# Fitting a helical minibinder to ribosome-binding factor A

How can one small protein cover nonpolar side chains while also satisfying the hydroxyls, amides and charges scattered among them? That is the problem posed by this site on ribosome-binding factor A from Spirochaetota, a surface assembled from helices, strands and loops.

The target sequence: MSDYTHQRLEARIQETISTMIVTREIKHHGLSPFVSVSQVTLSRDKAYATVWVSSFVEDNKLEQSVAALQSAAGFIQQRLGALMKTRNTPRLTFKADTSIREAQAMNDLIDSLNVKNEE

The starting minibinder, 90 residues long: SNISVEELIRGIRELRELFEKYKKVIKNPKFRKRVKNLLKILKIRVRDMKNLVRQQGGDTEEGKELKEVIKEAEELIEELEELIKEVESQ

All structures and outcomes here are computed, and none has been measured in a laboratory. Each step makes one or two substitutions in the current lead, the best design so far, and is judged against it. Substitutions always refer to the binder.

## The first helix and its neighbor

Step 1 is Y22I. In the binder's first helix, Tyr22 rests against target Ala103 and Ile110 and hydrogen-bonds to the Ala103 backbone. The result is a large predicted loss. The variant cannot be placed reliably on the target, perhaps because isoleucine lacks both the ring's reach and its hydroxyl.

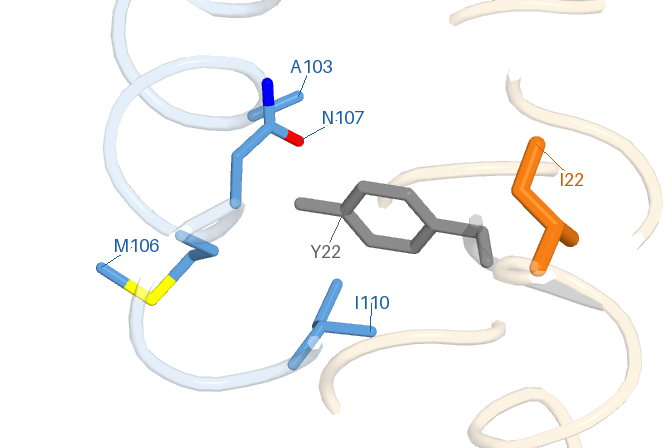
Y22I overlaid on the earlier pose, with the old side chain gray, the new one orange, and target Ala103, Met106, Asn107 and Ile110 blue. The close-ups each come from a single predicted structure, whose polar contacts are dashed; a bond that most other predictions lack is treated as absent in the text.

Step 2, E7R+L15K, changes two first-helix residues: Glu7, which touches target Phe34, and Leu15, which touches target Phe56. The calculation strongly disfavors the pair, and no dependable complex emerges. Putting a charge in place of leucine beside an aromatic ring may be costly, but the charge reversal could also contribute.

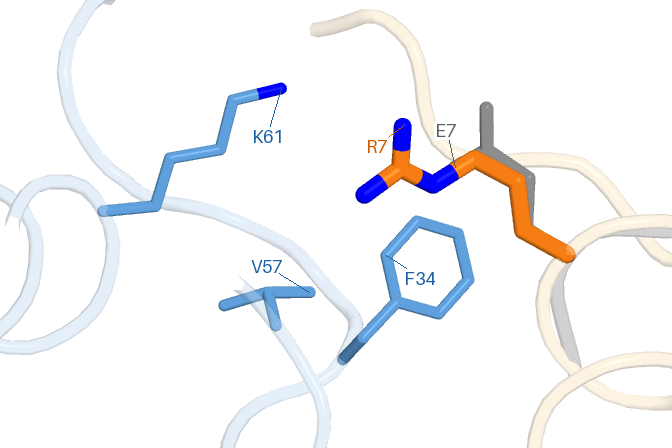
E7R overlaid on the earlier pose, with target Phe34, Val57 and Lys61.

In step 3, E14F+L18Y, the binder exchanges Glu14, which grazes target Phe56, and Leu18, which sits one turn along against target Ala103 and Gln104. This is expected to hurt binding badly. The binder's placement becomes uncertain, so crowding by the rings is only a guess.

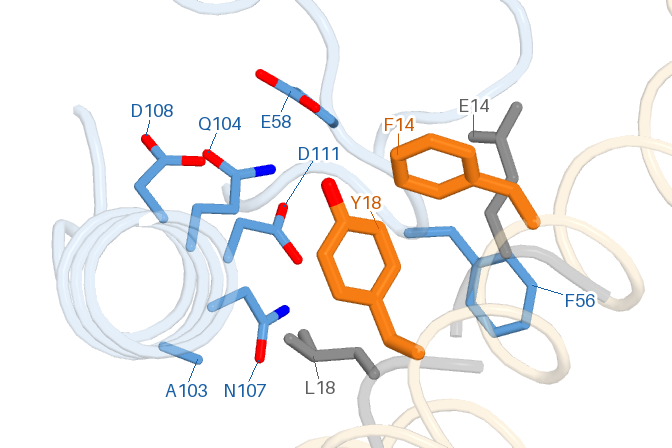
E14F+L18Y with target residues including Phe56, Ala103, Gln104 and Asn107.

Step 4 moves to the second helix with I41Y, where isoleucine meets Ser54 on a target strand. Binding is predicted to diminish sharply. There is no trustworthy arrangement to inspect, though tyrosine may suit this space less well than a compact aliphatic group.

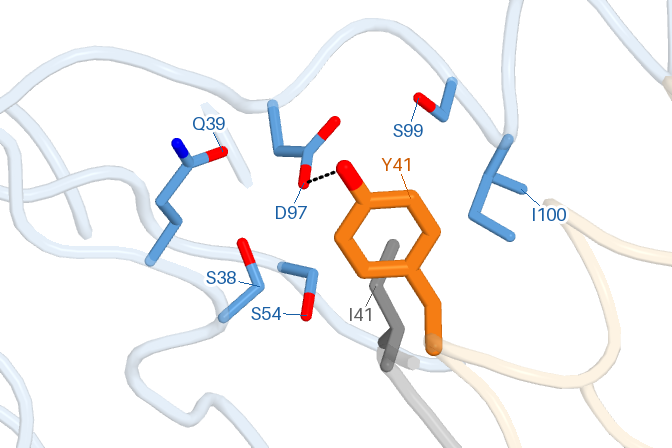
I41Y with target residues including Ser38, Ser54, Asp97 and Ile100.

Step 5, L18A+L52A, shortens the leucine facing target Ala103 and Gln104 and a second-helix leucine facing target Val22 and Thr23. A large predicted loss follows, with no well-defined complex. Lost nonpolar packing is a likely cause, at either position or both.

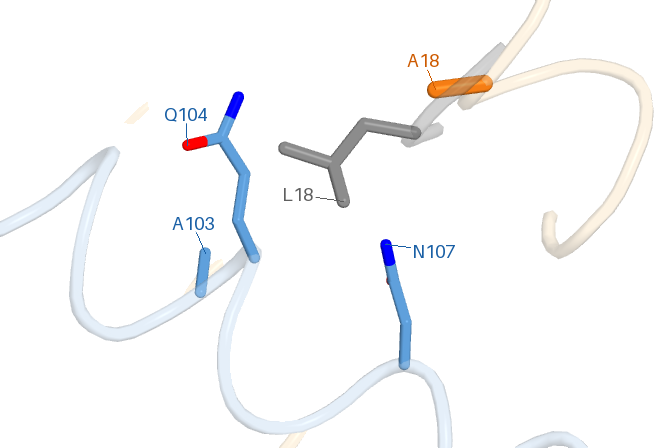
L18A overlaid on the earlier pose, with target Ala103, Gln104 and Asn107.

Step 6 is L8F, at a first-helix leucine that leans on target Phe34. The calculation heavily disfavors it. The binder finds no convincing position, leaving no contacts to explain why.

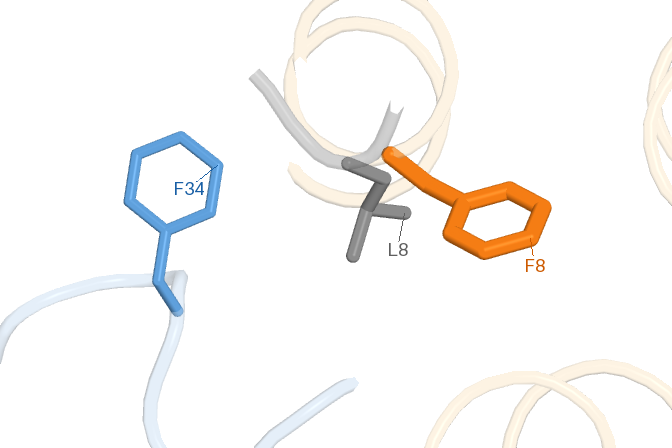
L8F with target Phe34.

Step 7, G11V, adds a side chain where the first helix only brushes target Phe56. It is expected to hurt greatly, and the modelled placement is unreliable. Glycine may allow a close approach that branched valine obstructs. The starting design remains the current lead.

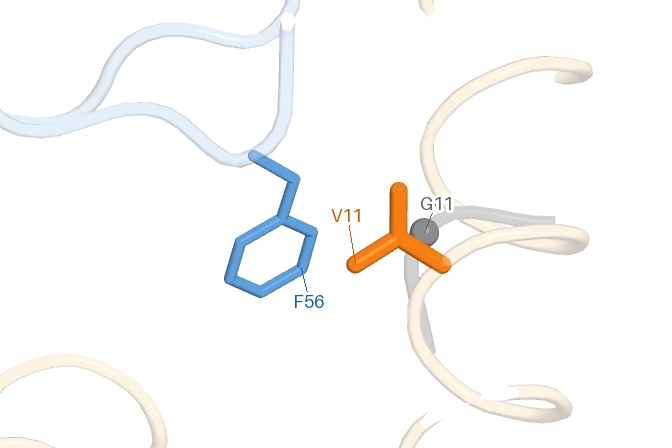
G11V overlaid on the earlier pose, with target Phe56.

## The target's strands and the Phe56 loop

Step 8 is I44A, at a second-helix isoleucine lying against target Ser38. It brings a large predicted gain and becomes the current lead. Ala44 only skims target Gln14, Ser36, Val37 and Ser38. Elsewhere, binder Leu15 now reaches target Ile100 and binder Lys40 hydrogen-bonds to target Gln39, while binder Leu8 leaves target Phe34. The smaller side chain probably lets the helix settle better, so a residue that makes a contact can still be in the way.

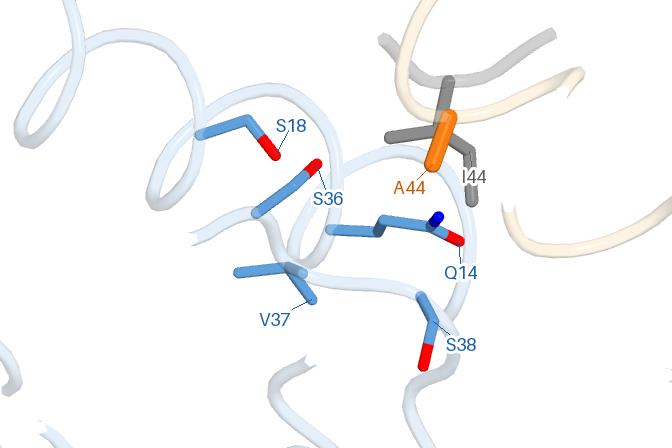
I44A with target Gln14, Ser18, Ser36, Val37 and Ser38.

Step 9, L8Y, replaces a leucine that now lies against target Phe56. The substitution is predicted to boost binding and is carried forward with I44A. Tyr8 keeps that partner, and binder Glu7 picks up target Val57. Aromatic packing may help, yet phenylalanine fares badly here in step 6. The difference could lie in the hydroxyl or in the altered surroundings after I44A.

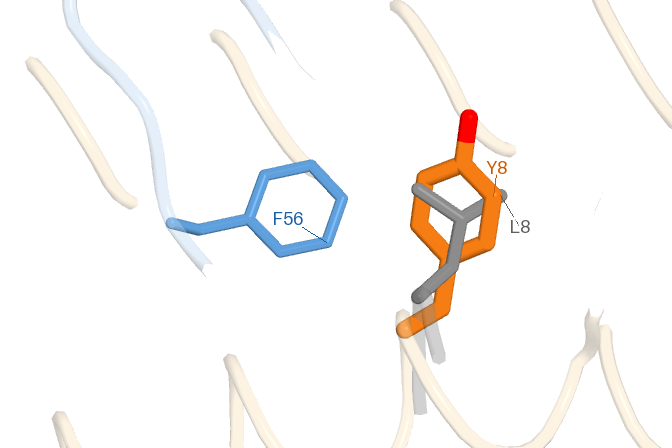
L8Y with target Phe56.

## Between the target's C-terminal helix and its strands

Step 10, L18F, changes only the leucine beside target Ala103 and Gln104. The predicted loss is large. Phe18 retains Gln104 alone, binder Tyr22 loses its hydrogen bond to target Ala103, and binder Val25 leaves target Ile110. The ring seems to pry the neighboring contacts apart.

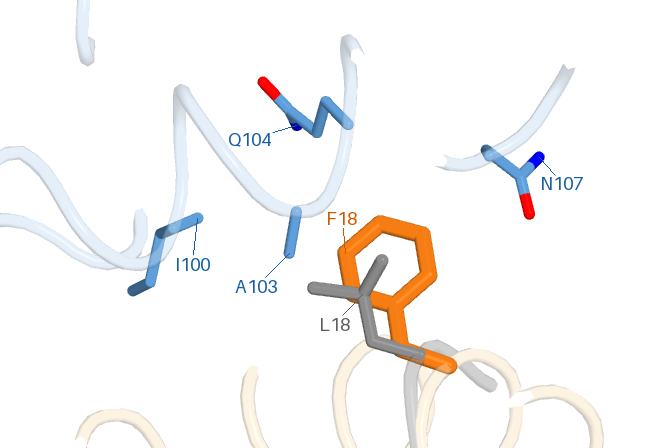
L18F with target Ile100, Ala103, Gln104 and Asn107.

Step 11, L18Q+A44D, alters that same leucine and the alanine skimming target Ser36 to Ser38. The combination is strongly disfavored by the calculation. The binder adopts a different orientation, with Gln18 lacking a consistent partner and Asp44 against target Val22. Either polar group might be hard to bury in the previous arrangement.

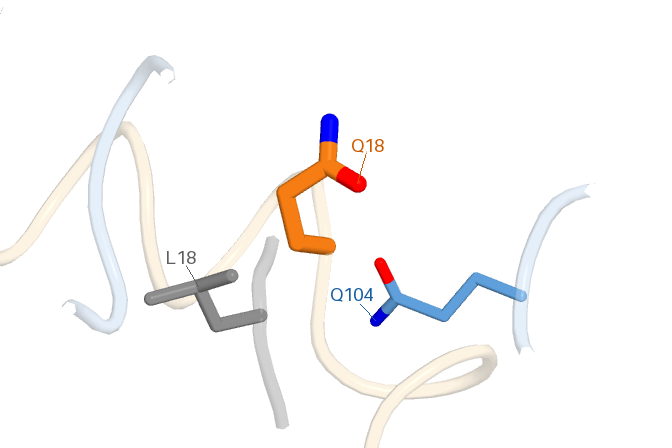
L18Q with target Gln104, the old binder overlaid on the new pose.

Step 12 is E14Y+I41Y. Binder Glu14 hardly reaches target Phe56, while binder Ile41 now nestles among target Ser54, Asp97 and Ile100. Predicted binding diminishes greatly. Tyr14 meets target Phe56 and hydrogen-bonds to Gln104, and Tyr41 spreads over the strands, bonding to the backbones of target Phe34 and Phe56. However, binder Glu7 loses target Val57 and binder Leu18 loses target Gln104. The added contacts may come at the expense of overall fit.

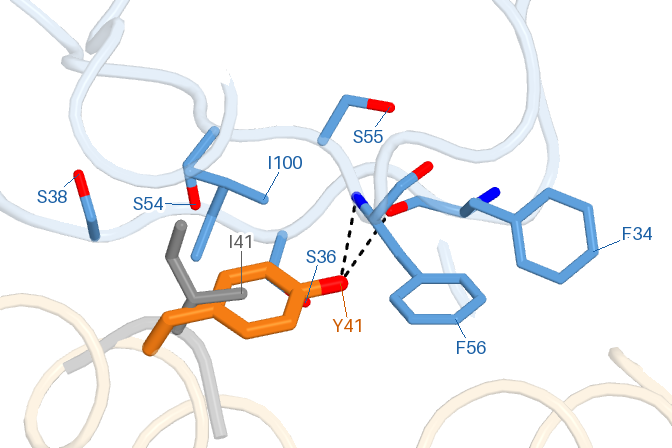
I41Y with target residues including Phe34, Ser36, Ser54, Phe56 and Ile100.

In step 13, K21D replaces a first-helix lysine that lies along target Asn107 and forms a salt bridge with target Asp111. This is expected to hurt severely. Asp21 hydrogen-bonds to Asn107 but sits near Asp111, so attraction has probably become repulsion.

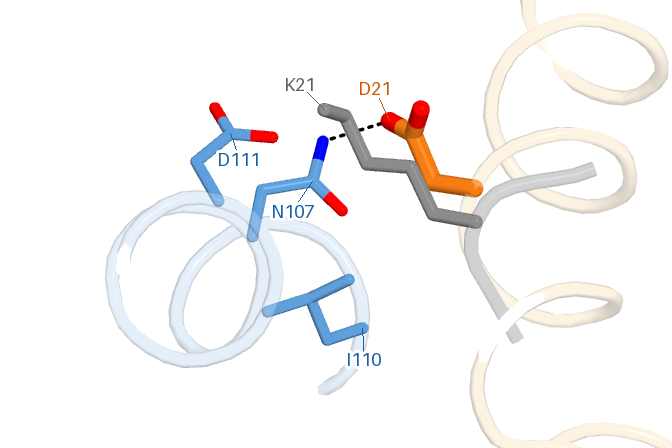
K21D with target Asn107, Ile110 and Asp111.

Step 14, R45E, reverses a second-helix charge resting on target Phe56. The prediction is essentially unchanged, and the current lead stays. Glu45 keeps that packing and hydrogen-bonds to target Ser36 and the Phe56 backbone, while binder Ile12 and Asn51 gain target Phe56 and Val22, respectively. With no salt bridge to the target at stake, either charge seems acceptable.

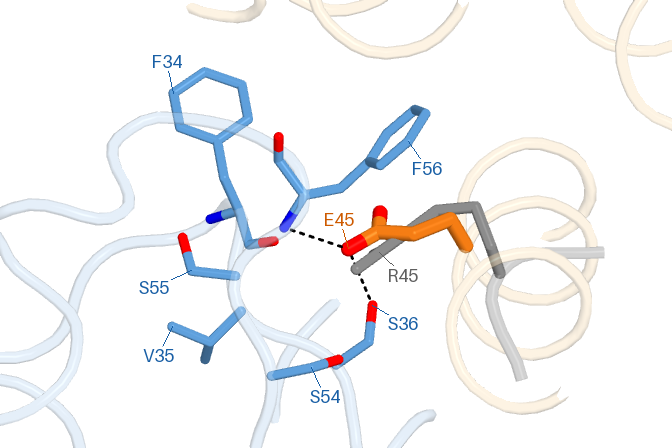
R45E with target residues including Phe34, Ser36, Ser55 and Phe56.

Step 15, L18N+K40R, changes the leucine against target Ala103 and Gln104 and the second-helix lysine bonded to target Gln39. The outcome is a large predicted loss. Arg40 forms a salt bridge with target Asp97, but the binder shifts: Asn18 meets target Asn107, Tyr22 leaves target Ala103, and Glu7 leaves target Val57. Losing leucine is the likelier cause, given the other variants at that position.

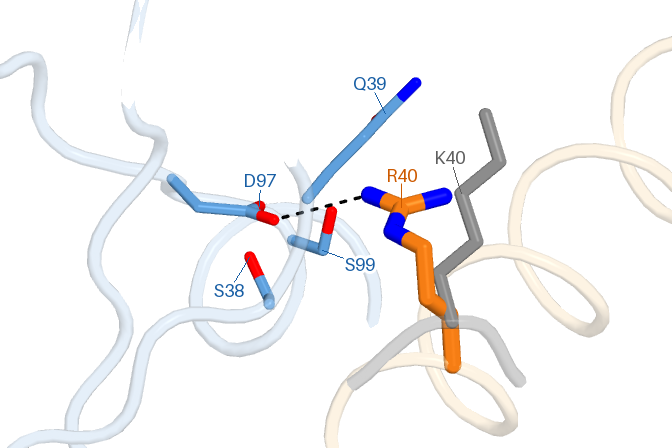
K40R with target Ser38, Gln39, Asp97 and Ser99.

Step 16, K40R+R47I, replaces the same lysine along with binder Arg47, which hydrogen-bonds to target Gln14 and lies against Glu15. The calculation favors this pair, making it the current lead. Arg40 keeps the Gln39 bond, touches target Ser38 and pairs with target Asp97. Ile47 stays against Glu15 without the Gln14 bond. Binder Asp48 and Asn51 gain hydrogen bonds to target Ser18, and Asn51 also bonds to the Glu15 backbone. Arginine's broad charged group may serve several partners at once, but neither substitution is tested alone, so the credit is shared.

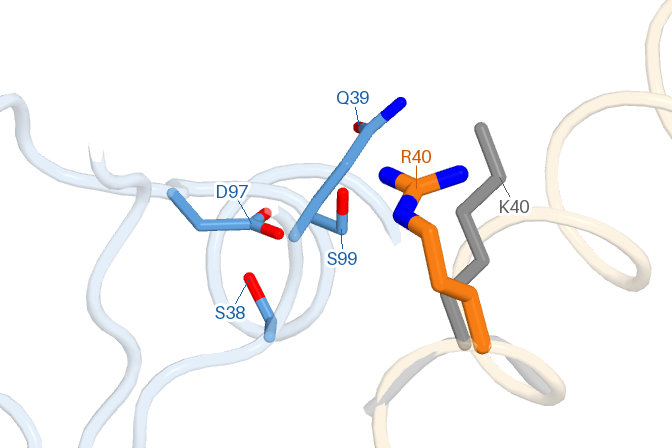
K40R beside target Ser38, Gln39, Asp97 and Ser99.

## The edges of the interface

Step 17 is S1W+V25M. The backbone of binder Ser1, in the N-terminal loop, hydrogen-bonds to target Arg24, and first-helix Val25 touches target Ile110. The pair is expected to hurt. Trp1 has no lasting partner, and Met25 meets target Gln104 as the binder slides. Binder Leu15 replaces Tyr8 against target Phe56, binder Tyr22 leaves Ile110, and binder Arg34 loses its salt bridge to target Glu102. Either larger residue might drive the movement.

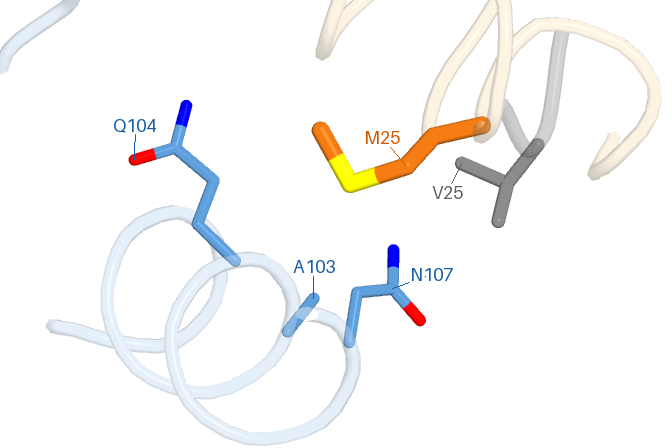
V25M with target Ala103, Gln104 and Asn107, the old binder overlaid on the new pose.

Step 18, E7D, shortens an acidic side chain that lies against target Phe34 in the current lead. The calculation is about neutral, and the substitution is not kept. Asp7 maintains the contact, suggesting that the extra length matters little.

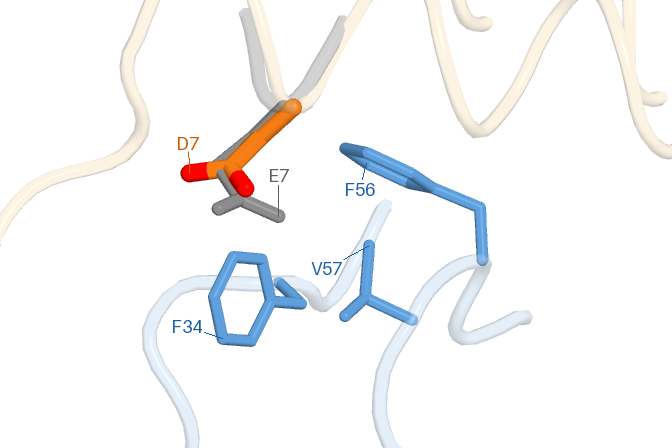
E7D with target Phe34, Phe56 and Val57.

## The interface as a whole

The best design carries L8Y+K40R+I44A+R47I, a large predicted gain over the start, and its interface is modelled with confidence.

Its sequence: SNISVEEYIRGIRELRELFEKYKKVIKNPKFRKRVKNLLRILKARVIDMKNLVRQQGGDTEEGKELKEVIKEAEELIEELEELIKEVESQ

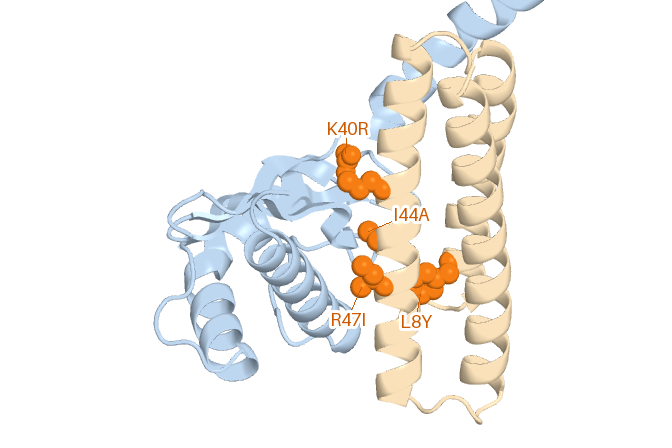
The final complex, with the target pale blue, the binder pale orange, and side chains that differ from the start as orange spheres.

Along the target's C-terminal helix, the predictions favor a closely fitted first helix in the binder. Position 18 calls for a medium aliphatic side chain, leucine, against target Ala103 and Gln104. Tyr22 supplies a ring and a hydrogen bond to the target backbone, and Lys21 supplies a positive charge opposite target Asp111. Binder Val25, Phe31 and Leu38 extend this packing, although no step isolates their contributions.

Over the target's strands, the predictions favor a small alanine at binder position 44 and isoleucine over tyrosine at 41. Arg40, reaching target Gln39 and Asp97, is favored together with Ile47. Near target Phe56, they favor glycine at binder position 11 and, with Ala44 present, tyrosine at 8, while tolerating aspartate at 7 and glutamate at 45.

They disfavor added bulk at binder positions 11, 18 and 41, a negative charge at 21, and probably small or polar replacements for Leu18. On this surface, the calculation appears to prefer side chains that let both helices settle over those that merely add contacts.